# Side-chain replacements in a nanobody against Nocardia thioredoxin

A tryptophan on a β-strand is the landmark of this site on Nocardia thioredoxin, a small redox protein. Every binding outcome reported here, like every structure, comes from computation rather than measurement.

Target: MSGTLKDVTGASFEREIERSERPVLVLFWAAWDGWAEYQAVLGEVVAGYRGKVDGCRINADEHADTAAKCGVRALPTLVLFDRGVWVAQKPGVRTKEQLIAFIDQHL

Starting nanobody: QVQLQESGGGLVQAGGSLRLSCAVSGITVSEYLMYWYRQAPGKQRELVAIINTAGKKSYADSAKGRFTISRDNTKNTVYLQMDNLKPEDTAVYYCNAEDVYDDYWGQGTQVTVSS

Here is the predicted structure of the unmutated complex.
Amino acid sequence: MSGTLKDVTGASFEREIERSERPVLVLFWAAWDGWAEYQAVLGEVVAGYRGKVDGCRINADEHADTAAKCGVRALPTLVLFDRGVWVAQKPGVRTKEQLIAFIDQHL
Amino acid sequence: QVQLQESGGGLVQAGGSLRLSCAVSGITVSEYLMYWYRQAPGKQRELVAIINTAGKKSYADSAKGRFTISRDNTKNTVYLQMDNLKPEDTAVYYCNAEDVYDDYWGQGTQVTVSS
Repeated sequence: MSGTLKDVTGASFEREIERSERPVLVLFWAAWDGWAEYQAVLGEVVAGYRGKVDGCRINADEHADTAAKCGVRALPTLVLFDRGVWVAQKPGVRTKEQLIAFIDQHL
Repeated sequence: QVQLQESGGGLVQAGGSLRLSCAVSGITVSEYLMYWYRQAPGKQRELVAIINTAGKKSYADSAKGRFTISRDNTKNTVYLQMDNLKPEDTAVYYCNAEDVYDDYWGQGTQVTVSS
């Protein structure tokens, strides 16, 4: 079932992403990026990977240092980490089908 | 206008090395996601390597341990060092620059690895 993506901060980044034993799909976002519907689509997609891929979001305005360290310059941007290792990212809004293809390509 | 120009391809014997270059104008390479892709005849284009704006790198399984992506910001150029080349590395190699709104491609450079 689709739902709200978990909020991760600069303070919780190590615990939630770097120390995760599963792939984590991270949405970097800001209130001004205009893509609230994208978060719902992403939540639905991640729900289809329950037990295989975790999903979260990081507010890049509030955590700009974290976004910069991950190589995120523009919003919205998805970043895929696998067991703490940066694997890939996709800037911009993607369709549900594109999101599924992106995840599957990097598992 | 934005231009991505690949060079450095050619014919090499198996076990050899090549260094591909992607010289870029019209954008700053350190501000974009930079990729190398390749496409062999009759196959789909496949990802080879990525470098992001923070310098994080990732490689396809077929390239790990043999290929290295790098970036020279002073020359505005991205490189792919290819070592221990195999006949299955034969393909046209493409440079790609991506951000939220832009998706720029070079015309490609041919790499042919003879057995």

Numbering is sequential along each chain, not by an antibody scheme. Initially, binder CDR2 surrounds the tryptophan, target W86, while CDR1 meets target R73, Q89 and P91, and CDR3 reaches target K90 and R94. Each design is built on and compared with the best so far, called the parent sequence.

## Y35W

Binder Y35, in CDR1, only grazes target Q89 and K90. The predicted verdict on Y35W is much weaker binding. Tryptophan grazes the same residues, but the binder shifts, perhaps to accommodate the larger ring.

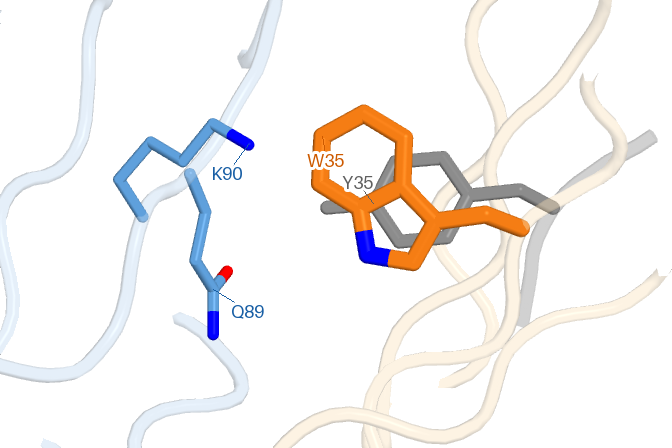
Y35W, with the old side chain in gray, the new one in orange, and target Q89 and K90 in blue. Here and below, any dashes link polar atoms that lie close in one sampled model; the text counts only contacts that most of the models share.

## N52T

Binder N52, in CDR2, lies against target W86 and hydrogen-bonds to Q89 and the C70 backbone. With N52T, predicted binding suffers greatly. No reliable pose emerges; threonine is probably too short to bridge both hydrogen-bond partners.

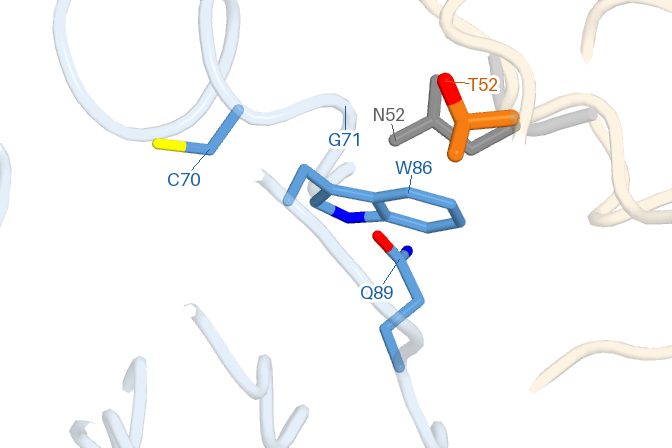
N52T overlaid on the parent pose, near target C70, W86 and Q89.

## Y35E

This replacement puts an acid where binder Y35 brushes target Q89 and K90. Where Y35E is made, modelled affinity falls steeply. The binding mode becomes uncertain, suggesting that a charge near target K90 cannot substitute for the ring.

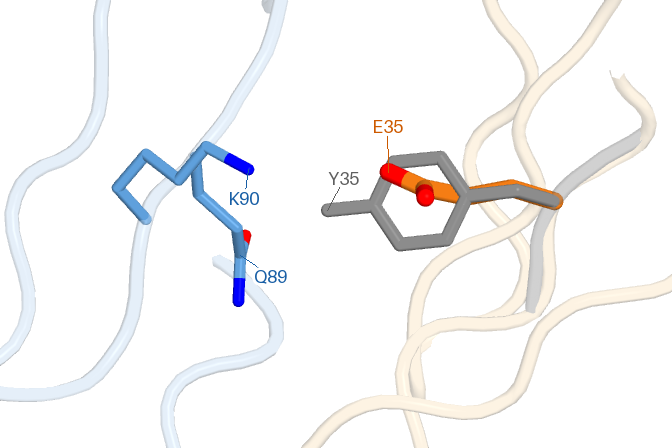
Y35E overlaid on the parent pose, beside target Q89 and K90.

## L33Q

Binder L33, in CDR1, rests on target Q89 and P91. L33Q is expected to weaken binding severely. The binder cannot be placed reliably, plausibly because a polar amide is a poor partner for the nonpolar proline ring.

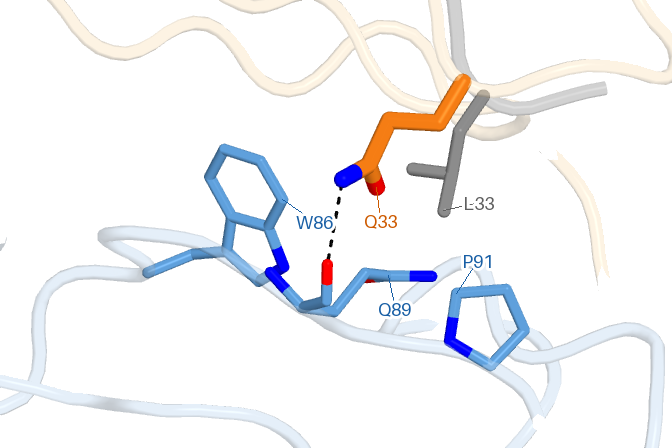
L33Q with target W86, Q89 and P91.

## T53W

Binder T53, in CDR2, contacts target R73 and hydrogen-bonds to the G71 backbone. The computed verdict on T53W is a large loss of binding. Tryptophan keeps the bond and covers target G71, V72 and R73, but binder V100 loses target A74. The added bulk may disturb the fit elsewhere.

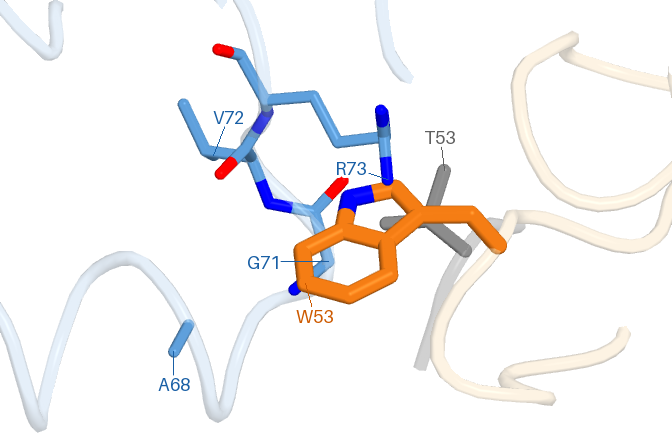
T53W with target G71, V72 and R73.

## Y35K+N52P+K56L

Binder Y35 skims target Q89 and K90, N52 bonds to target C70 and Q89, and K56 in CDR2 leans on target C70 and W86. With all three replaced, predicted binding suffers heavily. No dependable pose results. Losing the N52 amide is a plausible cause, though the effects are not separated.

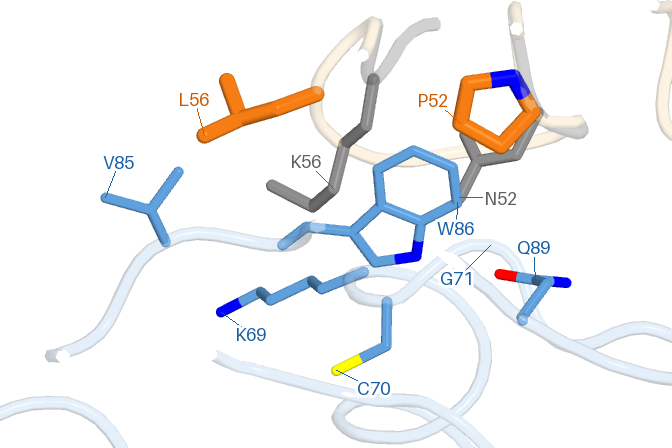
N52P and K56L overlaid on the parent pose, near target C70, W86 and Q89.

## V100L

Binder V100, in CDR3, touches target A74, P91 and G92. Where V100L is made, predicted affinity climbs, and this design becomes the parent sequence. Leucine retains target A74 and P91 but not G92. It may fill that nonpolar patch better, although the contacts alone do not explain the gain.

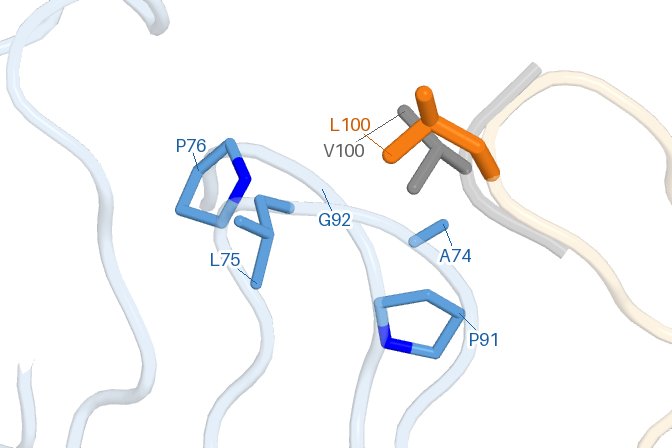
V100L with target A74, P91 and G92.

## Y35F

This replacement removes the hydroxyl from binder Y35, a marginal neighbor of target Q89 and K90. Y35F is expected to weaken binding sharply. Phenylalanine makes no lasting target contact and the binder moves, so tyrosine may help set the binding orientation.

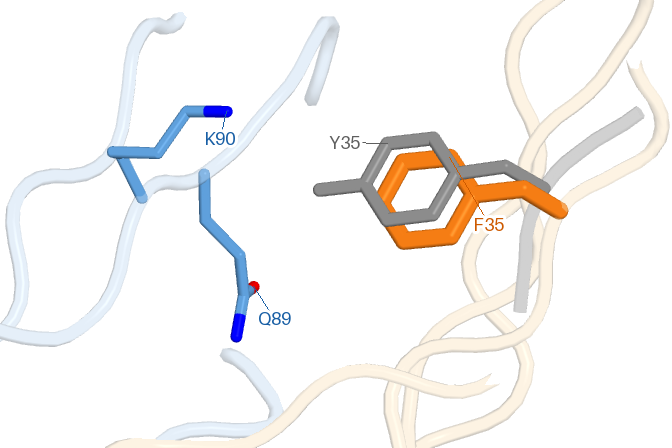
Y35F beside target Q89 and K90.

## S58Q+E98G+D99F

Binder S58, in CDR2, contacts target W86 and V87 and hydrogen-bonds to the V87 backbone. In CDR3, E98 forms salt bridges with target K90 and R94 and touches P91, which binder D99 grazes. The predicted verdict is far poorer binding. The pose is unresolved; lost polar bonds are a likely cause, but no single replacement can be blamed.

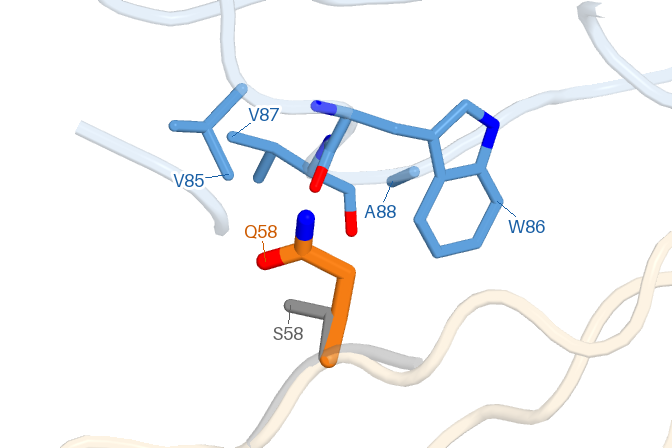
S58Q overlaid on the parent pose, near target W86 and V87.

## A54T

Binder A54, in CDR2, lightly contacts target A68 through G71. With A54T, modelled binding suffers badly. Threonine skims only A68 and G71, while binder L47 gains contact with target Q105. These changes do not readily explain so large a loss.

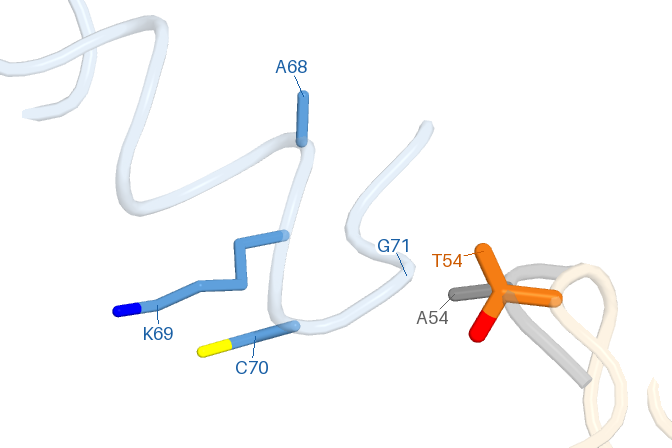
A54T with target A68, K69, C70 and G71.

## S58L

Binder S58 sits against target W86 and bonds to the V87 backbone. Where S58L is made, computed affinity drops sharply. No trustworthy pose remains, probably because leucine adds bulk and lacks a hydrogen-bonding hydroxyl.

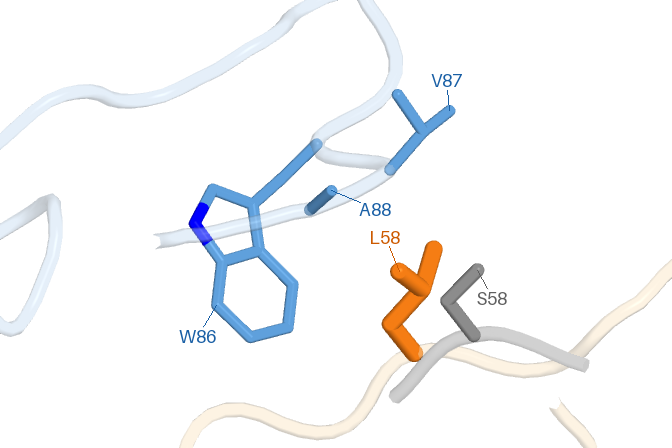
S58L with target W86, V87 and A88.

## S58F

An aromatic ring now replaces binder S58 beside target W86 and V87. S58F is expected to weaken binding greatly. The placement is again uncertain, consistent with a position that needs a small polar side chain.

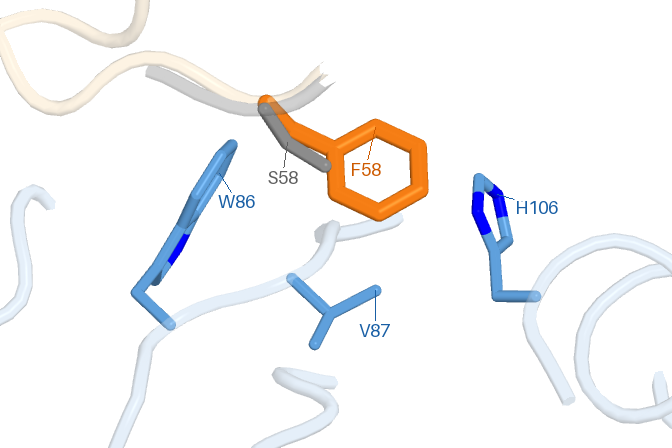
S58F overlaid on the parent pose, near target W86, V87 and H106.

## K56L

In the parent sequence, binder K56 rests against target W86. The predicted verdict on K56L is improved binding, and the replacement is carried forward. Leucine contacts both C70 and W86, whose nonpolar surface probably suits an uncharged side chain. This points to the other replacements as the problem in Y35K+N52P+K56L.

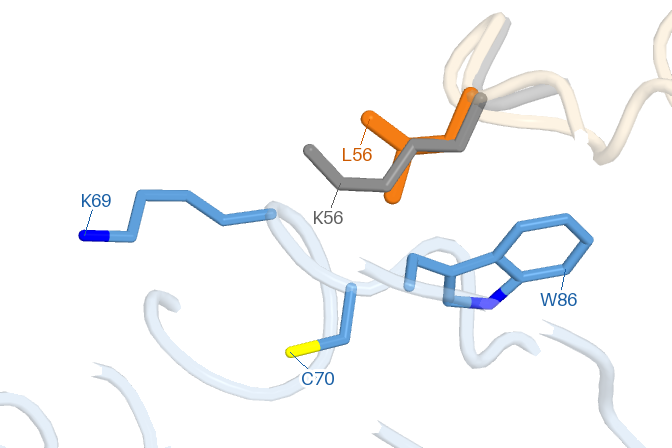
K56L with target K69, C70 and W86.

## E31Y+N52V+T53P

Binder E31, in CDR1, now only brushes target R73, while binder N52 and T53 bond to the backbone of target C70 and G71. With these replacements, predicted binding suffers severely. The complex is poorly defined, possibly because the new CDR2 residues cannot preserve those bonds.

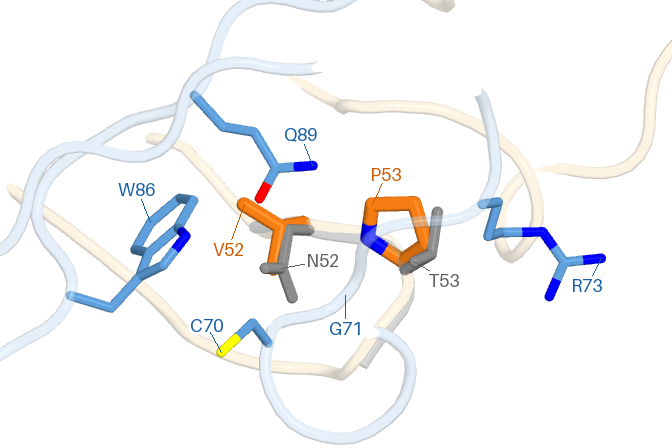
N52V and T53P overlaid on the parent pose, near target C70, G71, R73 and W86.

## E31L+A54R+E98L

Binder E31 and A54 make glancing contact with target R73 and A68 through G71, respectively, and binder E98 pairs with target K90 and R94. Where all three are replaced, modelled affinity plunges. No convincing pose appears; removal of the salt bridges may contribute.

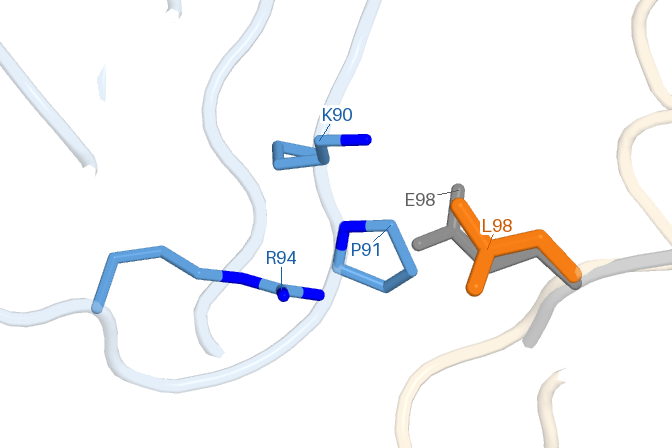
E98L overlaid on the parent pose, near target K90, P91 and R94.

## T53L+A54V+L100E

Binder T53 engages target G71 and R73, A54 skims target A68 through G71, and L100 lies on target A74 and P91. The combination is expected to improve binding and becomes the parent sequence.

Binder L53 keeps target R73 but loses the hydrogen bond to G71, against which binder V54 now settles. Binder E100 retains target A74 and P91, and binder E31 gains packing and a salt bridge with target R73. Closer fit along this loop may outweigh the lost bond, but no replacement can be credited alone.

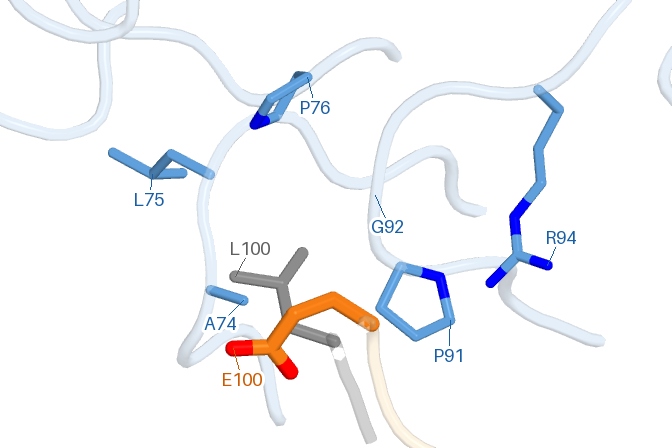
L100E with target A74, P91 and R94.

## E98R

This replacement reverses the charge of binder E98, the salt-bridge partner of target K90 and R94. The computed verdict is much worse binding. The binder finds no reliable position, most likely because arginine repels both basic residues.

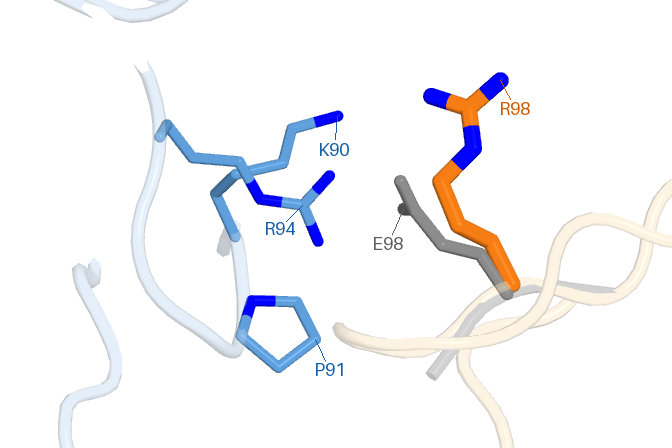
E98R overlaid on the parent pose, near target K90, P91 and R94.

## V54L

Binder V54 sits against target G71. With V54L, predicted binding suffers. Leucine reaches target K69 as well as G71, but binder E31 loses its packing against target R73, suggesting that the longer side chain disturbs the neighboring fit.

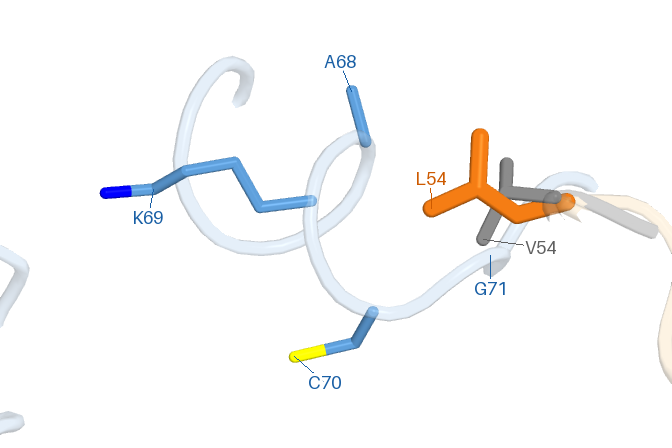
V54L with target K69, C70 and G71.

## The best design and what the target wants

The best design carries T53L+A54V+K56L+V100E relative to the start. It is predicted to bind far better, with a confidently modelled interface.

Final sequence: QVQLQESGGGLVQAGGSLRLSCAVSGITVSEYLMYWYRQAPGKQRELVAIINLVGLKSYADSAKGRFTISRDNTKNTVYLQMDNLKPEDTAVYYCNAEDEYDDYWGQGTQVTVSS

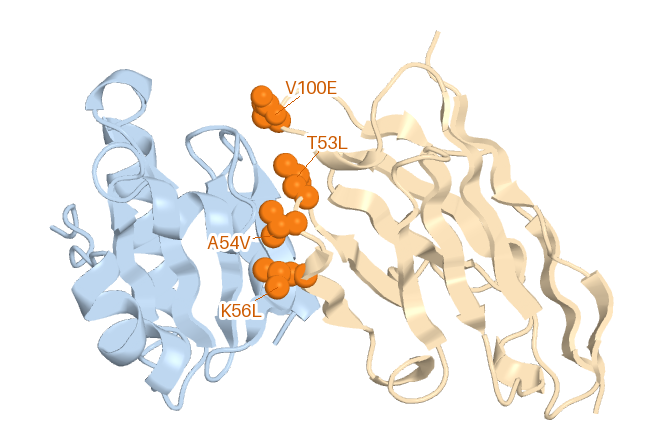
The final complex, with the target in pale blue, the binder in pale orange and the side chains changed from the start as orange spheres.

The predictions favor a binder that surrounds target W86 with nonpolar I50 and L56 and with small hydrogen-bonding residues: N52 for target C70 and Q89, and S58 for the target V87 backbone. They also favor leucine at binder 33 against target P91, and acids facing the basic residues, with binder E98 opposite target K90 and R94 and binder E31 opposite target R73.

Binder L53, V54 and E100 are supported only as a group. At position 100, leucine is favored over valine, and both leucine and glutamate contact target A74 and P91. Binder Y35 is best retained despite its slight contact.

The predictions argue against bulk at binder 58, tryptophan at 53, threonine or leucine at 54, a polar amide at 33, loss of the amide at 52 and positive charge at 98.